# Replacements in an antibody Fv modelled against a mycobacterial monooxygenase

The target was the antibiotic biosynthesis monooxygenase from *Mycobacterium*.

Target sequence: MPVTVILELKLKPESVPAAREVMGRALQVTRAFDGNLRTDVLVDEDDEAHWIIYELWDTVEHDEAYRAFRAGEGKLTELPPLLAAPPVKTRYITSDI

Starting Fv, numbered sequentially along each chain: VH: QVQLVQSGGGLVKPGGSLRLSCAASGFSISRSWMSWIRQAPGKGLEWVSDIYLYNDETEYADFVKGRLTISRDNVKNSMYLHMNSLRVEDTAVYYCARLYFPKIVWGQGTLVTVSA VL: EIVMTQSPGTLSLSPGETATLSCRASQMDPKGYVAWYQQRRGQAPRLLIYGASLRATDTPDRFRGSGSGTDFILTISRLEPEDFAVYYCQYGQRGGTTFGQGTKLEIK

Predicted starting complex, target first:
Amino acid sequence: MPVTVILELKLKPESVPAAREVMGRALQVTRAFDGNLRTDVLVDEDDEAHWIIYELWDTVEHDEAYRAFRAGEGKLTELPPLLAAPPVKTRYITSDI
Amino acid sequence: QVQLVQSGGGLVKPGGSLRLSCAASGFSISRSWMSWIRQAPGKGLEWVSDIYLYNDETEYADFVKGRLTISRDNVKNSMYLHMNSLRVEDTAVYYCARLYFPKIVWGQGTLVTVSA
Amino acid sequence: EIVMTQSPGTLSLSPGETATLSCRASQMDPKGYVAWYQQRRGQAPRLLIYGASLRATDTPDRFRGSGSGTDFILTISRLEPEDFAVYYCQYGQRGGTTFGQGTKLEIK
Repeated sequence: MPVTVILELKLKPESVPAAREVMGRALQVTRAFDGNLRTDVLVDEDDEAHWIIYELWDTVEHDEAYRAFRAGEGKLTELPPLLAAPPVKTRYITSDI
Repeated sequence: QVQLVQSGGGLVKPGGSLRLSCAASGFSISRSWMSWIRQAPGKGLEWVSDIYLYNDETEYADFVKGRLTISRDNVKNSMYLHMNSLRVEDTAVYYCARLYFPKIVWGQGTLVTVSA
Repeated sequence: EIVMTQSPGTLSLSPGETATLSCRASQMDPKGYVAWYQQRRGQAPRLLIYGASLRATDTPDRFRGSGSGTDFILTISRLEPEDFAVYYCQYGQRGGTTFGQGTKLEIK
């Protein structure tokens, strides 16, 4: 069953240009990772330092394998210094409503 | 156990047609970014066509000029390359591939020979 | 449209030596990705390196990818007999994929 992941990023305002570069490179790998169906960067129209990364994964197992990659070999060491707050990750299932 | 098994190649005359088949196991082909890639004898790899996961949109290399089309059959878990108006320069081994990291899967290749 | 240019066309070395293969992209696109493939004679291509520098599953640690922007390098240390093959760099993205023309690594 596909799952949706919402990753909320709150950037330091002065770090927005650097974050564009770091996340641009990172998401190239994300979009080509096994089970990634879609990945979009959504920028809050009232706050350019507030981003939502929308991710659609084929299964929970694919999401978990990707997170394990980012905890290990794929760790994004350049991202934490650019953040004003810890990232917030939430996973959703699609409703039949 | 992800696997791609190909069939359907052979010898055809210029102007002829063939359909190449690529059967998938260990994953659903309807949810995969799938490609056709070819390799002429003694030459390098050349991208031919893609099918996208979300809406089955297809993309083709310019050199196919509407002569080659890619399609998917989700019930049979198979992908096809429909080849029409074949030319001698279309002679190649044709691979189907699943292009997702960390594990790319290639079919074994199917030879298409276009010769008078 | 991205063009990938590989050099050299052919590289002649002996087992135990180090091979350095180059690939240059005509432009940088942040939504594309770079990968390296090995193809032994009579076989389908095999992924070695993705994301410019990450080793694929089962890629020996003597294979190292590096580079950024438009310039990418594949280094193969302590060459083994099975490493003598053709190597392709790839620029991949949604809506198309481009391969370099290949570098043949042959035994001297």

All structures and binding outcomes described here were predicted by computation, and none was measured.

## 1. H:Pro102Lys + L:Leu54Arg

These replacements lay in CDR-H3 and CDR-L2 (H: and L: mark the antibody's heavy and light chains; target residues have no prefix). The starting design could not be placed reliably, so neither original residue had assignable contacts. The modelled interaction became weaker. The variant's placement was also uncertain, leaving no structural explanation. The starting design remained the parent, meaning the best design so far, from which the next variant was made.

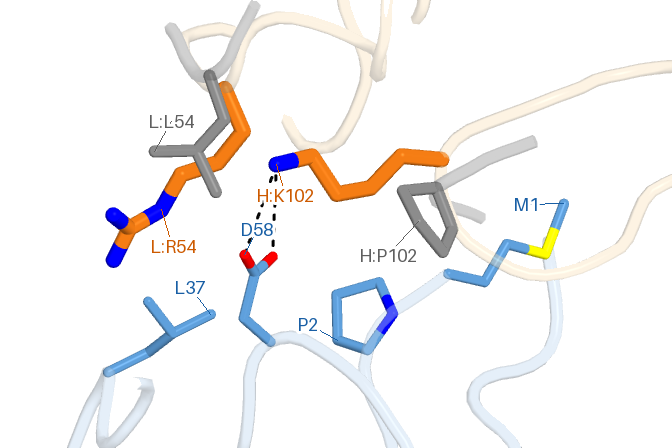
H:Pro102Lys + L:Leu54Arg near target Met1, Pro2, Leu37 and Asp58, with the parent overlaid on the variant's pose (old side chains gray, new orange, target blue). Only one of the repeated predictions is pictured each time, with dashes for its possible hydrogen bonds; only those that persist from model to model count as bonds in the text.

## 2. H:Tyr100Ala + L:Leu54Tyr

Neither H:Tyr100 in CDR-H3 nor L:Leu54 had defined partners. The modelled interaction grew much stronger, and this variant became the parent. H:Ala100 lay against Asp34, while L:Tyr54 covered Phe69, Glu73 and Gly74. Alanine may have relieved crowding and tyrosine supplied a broad packing surface, but their contributions were not separated.

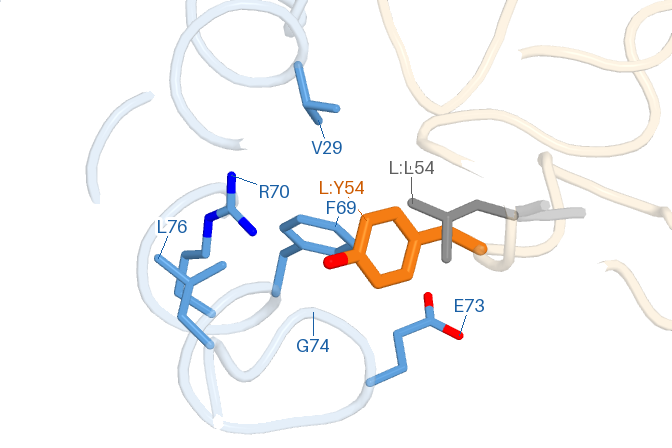
L:Leu54Tyr among target Val29, Phe69, Arg70, Glu73 and Gly74.

## 3. H:Asp56Gly + L:Pro30Asn

H:Asp56 in CDR-H2 made no consistent contact, and L:Pro30 in CDR-L1 shared a backbone hydrogen bond with Arg25. The pair strengthened the modelled interaction and was carried forward. L:Asn30 hydrogen-bonded to Glu21 and met Gly24, although L:Lys31 lost a backbone bond to Gln28. Since H:Gly56 still lacked a steady partner, asparagine was the likelier contributor, though it was not tested alone.

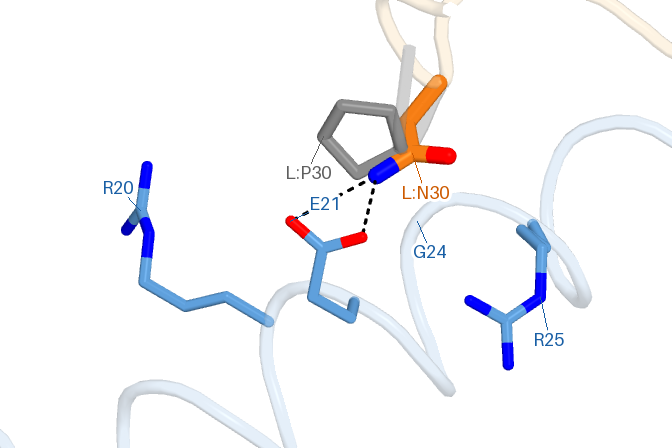
L:Pro30Asn beside target Arg20, Glu21, Gly24 and Arg25.

## 4. H:Arg31Gly + H:Trp33Leu + L:Gly51Leu

In CDR-H1, H:Arg31 formed a salt bridge with Asp58 and H:Trp33 rested on Ala32; L:Gly51 in CDR-L2 grazed Val29. A much weaker modelled interaction resulted, with no reliable pose. Lost charge pairing, lost aromatic surface or crowding near Val29 could each have contributed.

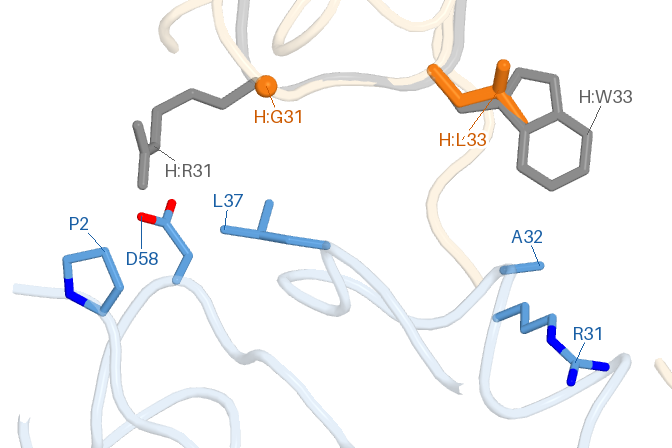
H:Arg31Gly + H:Trp33Leu overlaid on the parent's pose, near target Arg31, Ala32, Leu37 and Asp58.

## 5. L:Tyr50Leu + L:Tyr54Ile

Framework residue L:Tyr50 contacted Val29, Phe33 and Phe69. L:Tyr54 covered Phe69, Glu73 and Gly74 and, in this parent, hydrogen-bonded to Arg70. The modelled interaction weakened sharply. The pose shifted, leaving L:Leu50 on Val29 and Ala32, and L:Ile54 on Val29. Both positions had lost Phe69, suggesting that shorter aliphatic side chains could not span the patch as the rings had.

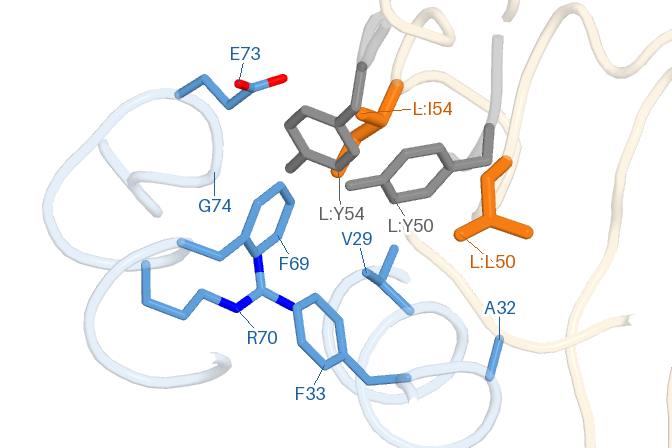
L:Tyr50Leu + L:Tyr54Ile with target Val29, Ala32, Phe33, Phe69 and Glu73.

## 6. H:Arg31Ser + L:Gly32Ala + L:Tyr54Ile

H:Arg31 paired with Asp58, L:Gly32 in CDR-L1 brushed Gln28, and L:Tyr54 occupied the Phe69 patch. The variant's modelled interaction was much weaker. In a shifted pose, H:Ser31 and L:Ala32 made backbone hydrogen bonds to His62 and Gln28 respectively, while L:Ile54 scarcely reached Glu73. These bonds apparently could not offset the missing salt bridge and ring.

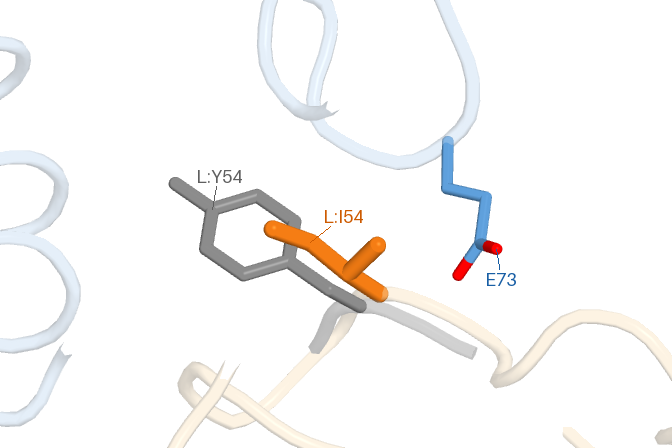
L:Tyr54Ile near target Glu73, with the parent overlaid on the variant's pose.

## 7. H:Trp33Met + L:Asn30Lys + L:Tyr54Phe

H:Trp33 touched Ala32, L:Asn30 met Glu21 and Gly24, and L:Tyr54 combined ring packing with its Arg70 bond. Together, the replacements greatly weakened the modelled interaction. L:Phe54 kept the packing but lost the bond, and H:Met33 only grazed target Arg31. L:Lys30 gained a salt bridge with Glu21 but left Gly24. Any of these losses might have outweighed the new charge pair.

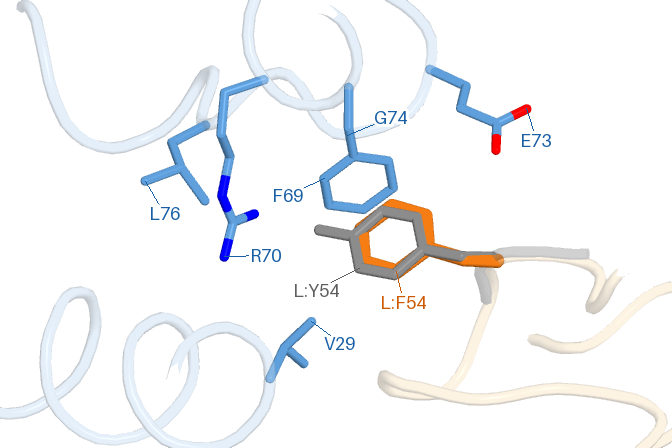
L:Tyr54Phe among target Phe69, Arg70, Glu73 and Gly74.

## 8. L:Lys31Leu + L:Gly32Ser

Both CDR-L1 residues had only marginal contact with Gln28. The modelled interaction got weaker. L:Leu31 made a backbone bond to Gln28 and settled against Gly24, which L:Asn30 lost; L:Ser32 skimmed Arg25 and Gln28. The loop may have traded a better arrangement for a poorer one.

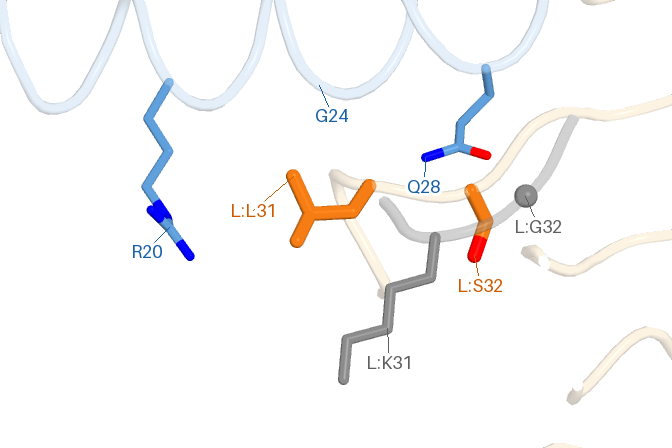
L:Lys31Leu + L:Gly32Ser beside target Arg20, Gly24 and Gln28.

## 9. H:Arg31Lys + L:Arg55Asn

H:Arg31 held the Asp58 salt bridge, whereas L:Arg55 in CDR-L2 lightly touched Glu73. The modelled interaction was essentially unchanged, and the parent was retained. H:Lys31 preserved the bridge and L:Asn55 remained peripheral, suggesting that either positive side chain could serve Asp58.

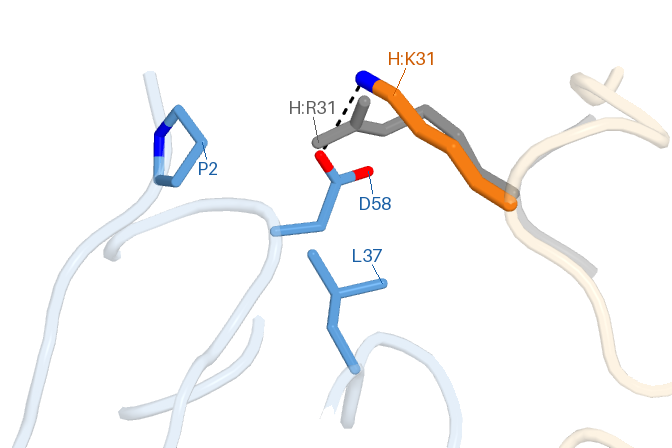
H:Arg31Lys near target Pro2, Leu37 and Asp58.

## 10. H:Leu53Lys + L:Lys31Phe

H:Leu53 in CDR-H2 leaned on Leu37, and L:Lys31 brushed Gln28. This pair weakened the modelled interaction. H:Lys53 lay along Asn36 and Leu37 and hydrogen-bonded to the target backbone at Arg31 and Asn36, while H:Leu99 lost Ala32. L:Phe31 took over Gly24 from L:Asn30, as leucine had in variant 8, hinting that a hydrophobic residue here disturbed CDR-L1.

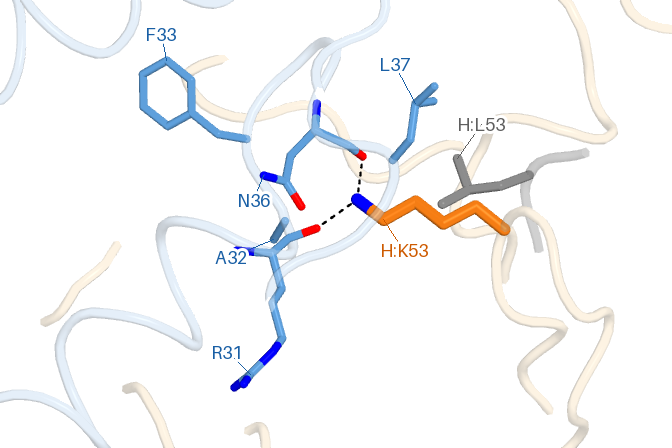
H:Leu53Lys with target Arg31, Asn36 and Leu37.

## 11. H:Tyr54Leu + H:Phe101Asn + L:Tyr50His

H:Tyr54 in CDR-H2 contacted Leu37 and Leu56. H:Phe101 in CDR-H3 sat against Val29, Ala32 and Phe33, with backbone-to-backbone bonds to Ala32 and Asp34. L:Tyr50 spanned Val29, Phe33 and Phe69. The modelled interaction became far weaker, and no dependable pose emerged. Placing two polar residues against one hydrophobic patch was a plausible cause.

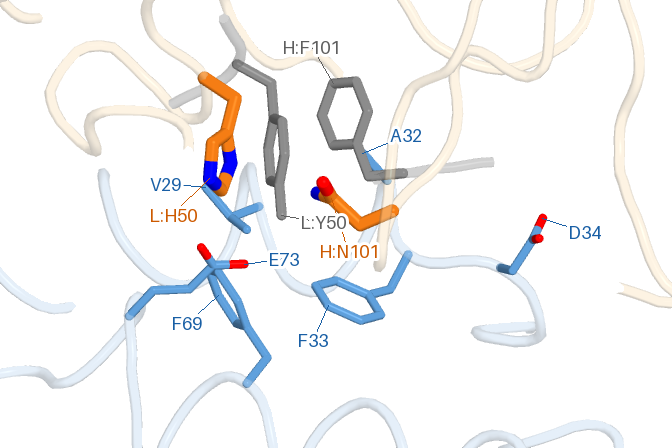
H:Phe101Asn + L:Tyr50His with target Val29, Ala32, Phe33, Asp34 and Phe69.

## 12. H:Phe101Asp + L:Gly32Arg

H:Phe101 covered Val29, Ala32 and Phe33, while L:Gly32 grazed Gln28. A large weakening of the modelled interaction followed. H:Asp101 kept both backbone bonds but lost Val29, and L:Arg32 gained no contact. A carboxylate on nonpolar surface was probably costly, although arginine may also have unsettled CDR-L1, where L:Asn30 lost Gly24.

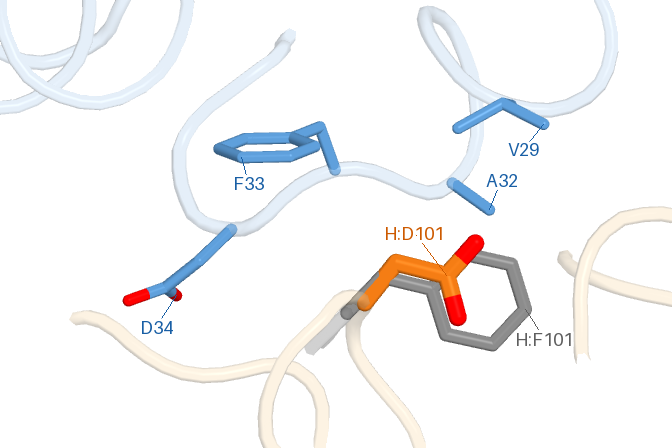
H:Phe101Asp beside target Val29, Ala32, Phe33 and Asp34.

## 13. H:Leu53Lys + H:Leu99Ile + L:Arg55Lys

H:Leu53 rested on Leu37 and H:Leu99, in CDR-H3, on Ala32; L:Arg55 just reached Glu73. The modelled interaction got stronger, making this variant the parent. H:Lys53 again bonded to the target backbone at Arg31 and Asn36, and L:Lys55 made a backbone bond to Glu73. H:Ile99 eased away from Ala32 as L:Tyr33 gained it. The added bonds may have helped, but no replacement could be credited alone, and H:Lys53 had also been present in variant 10.

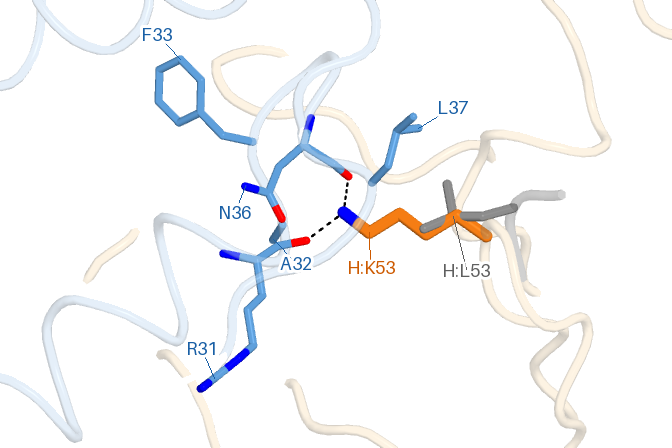
H:Leu53Lys among target Arg31, Ala32, Phe33, Asn36 and Leu37.

## 14. H:Lys53Arg + H:Ala100Gly + L:Asn30Pro

H:Lys53 bonded to the target backbone, H:Ala100 touched Asp34, and L:Asn30 engaged Glu21, Gly24 and Gln28. The modelled interaction weakened greatly. H:Arg53 added a bond to the Phe33 backbone, but H:Gly100 made only faint contacts, and L:Pro30 exchanged the Glu21 and Gln28 bonds for one to Arg25. A looser CDR-H3 or the reverted CDR-L1 could have been responsible.

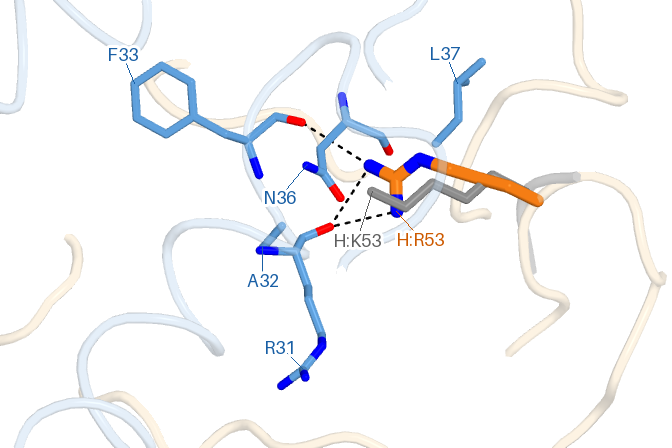
H:Lys53Arg beside target Arg31, Phe33, Asn36 and Leu37.

## 15. H:Lys53Arg + L:Tyr50Lys

H:Lys53 lay along Asn36 and Leu37, and L:Tyr50 against Val29, Phe33 and Phe69. The result was a much weaker modelled interaction without a trustworthy pose. Charge on the hydrophobic patch offered a likely explanation, although H:Arg53, shared with variant 14, could not be excluded.

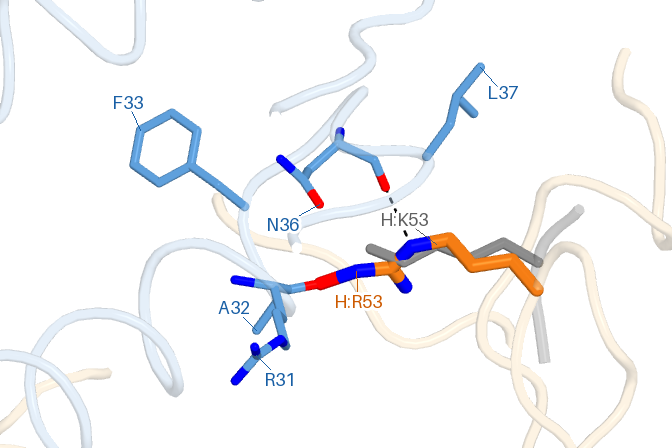
H:Lys53Arg with target Arg31, Ala32, Phe33, Asn36 and Leu37.

## 16. H:Lys53Tyr + H:Tyr54Asn + H:Phe101Trp

H:Lys53 bonded to target Arg31 and Asn36, H:Tyr54 touched Leu56, and H:Phe101 covered Ala32 and Phe33. The modelled interaction was weaker. H:Trp101 kept the existing contacts and reached Val29, whereas H:Tyr53 lost the Asn36 bond and H:Asn54 lost Leu56. The contacts pointed tentatively to CDR-H2 as the cause.

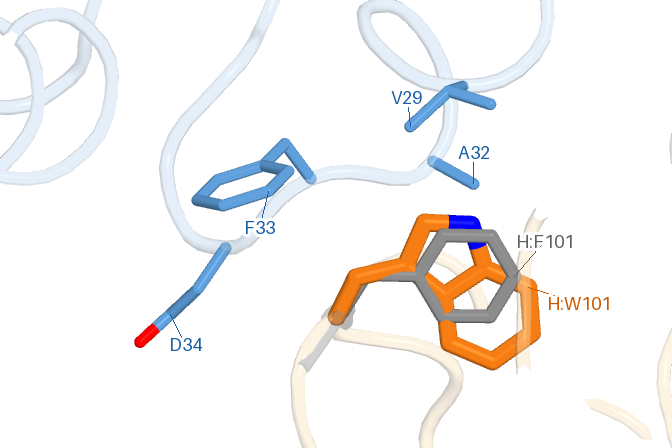
H:Phe101Trp against target Val29, Ala32, Phe33 and Asp34.

## 17. L:Asn30Lys + L:Gly32Gln + L:Gly51His

L:Asn30 engaged Glu21, Gly24 and Gln28, while L:Gly32 and L:Gly51 skimmed Gln28 and Val29 respectively. These replacements left the modelled interaction far weaker. L:Lys30 and L:Gln32 made only glancing contacts. L:His51 pressed against Arg25 and Val29, and L:Tyr50 lost Val29. Crowding and the loss of asparagine's hydrogen bonds were both plausible causes.

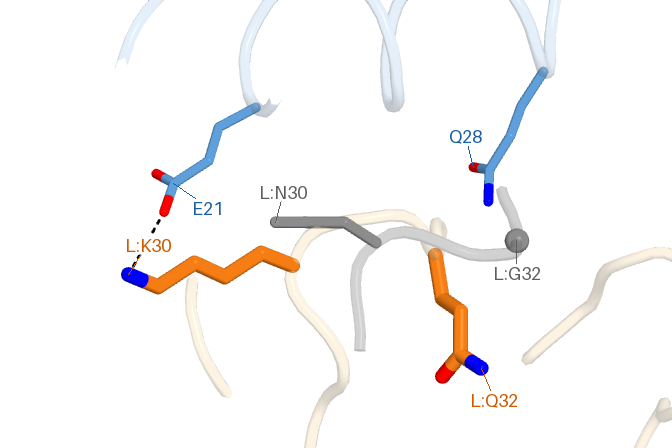
L:Asn30Lys + L:Gly32Gln near target Glu21 and Gln28, with the parent overlaid on the variant's pose.

## The resulting design and the target's preferences

Variant 13 was the best design overall, with a confidently placed interface and a much stronger modelled interaction than the start. It carried H:Leu53Lys + H:Asp56Gly + H:Leu99Ile + H:Tyr100Ala + L:Pro30Asn + L:Leu54Tyr + L:Arg55Lys.

Final sequence: VH: QVQLVQSGGGLVKPGGSLRLSCAASGFSISRSWMSWIRQAPGKGLEWVSDIYKYNGETEYADFVKGRLTISRDNVKNSMYLHMNSLRVEDTAVYYCARIAFPKIVWGQGTLVTVSA VL: EIVMTQSPGTLSLSPGETATLSCRASQMDNKGYVAWYQQRRGQAPRLLIYGASYKATDTPDRFRGSGSGTDFILTISRLEPEDFAVYYCQYGQRGGTTFGQGTKLEIK

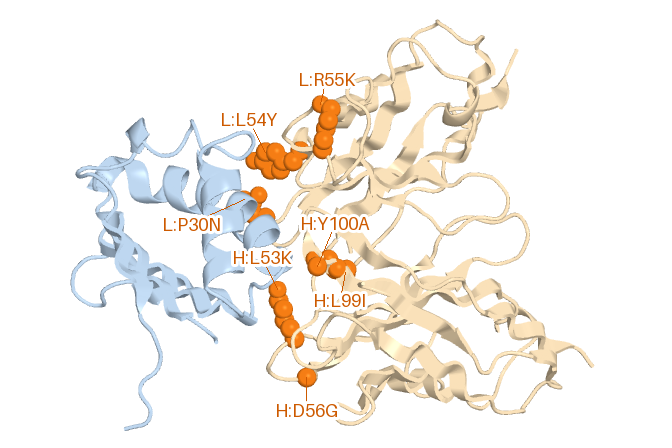
The final complex, with the target pale blue, the binder pale orange and side chains differing from the start as orange spheres.

Because replacements were always combined, preferences at single positions remained inferences. The predictions favored an aromatic core: H:Phe101 on Ala32 and Phe33, L:Tyr50 across Val29, Phe33 and Phe69, and L:Tyr54 over Phe69, Glu73 and Gly74. Target Asp34 was met by the H:Phe101 backbone, a salt bridge from H:Arg98 and the small side chain of H:Ala100. H:Trp33 and L:Tyr33 added packing at Ala32, H:Pro102 at Phe33, and H:Tyr54 at Leu56.

Around this core, the predictions favored arginine or lysine at H:31 for Asp58 and a neutral hydrogen-bonding asparagine at L:30 for Glu21. Lysines at H:53 and L:55 were favored in combination with H:Ile99. Disfavored variants removed the core rings or put polar or charged groups in their place, made L:31 hydrophobic, or enlarged the glycines at L:32 and L:51.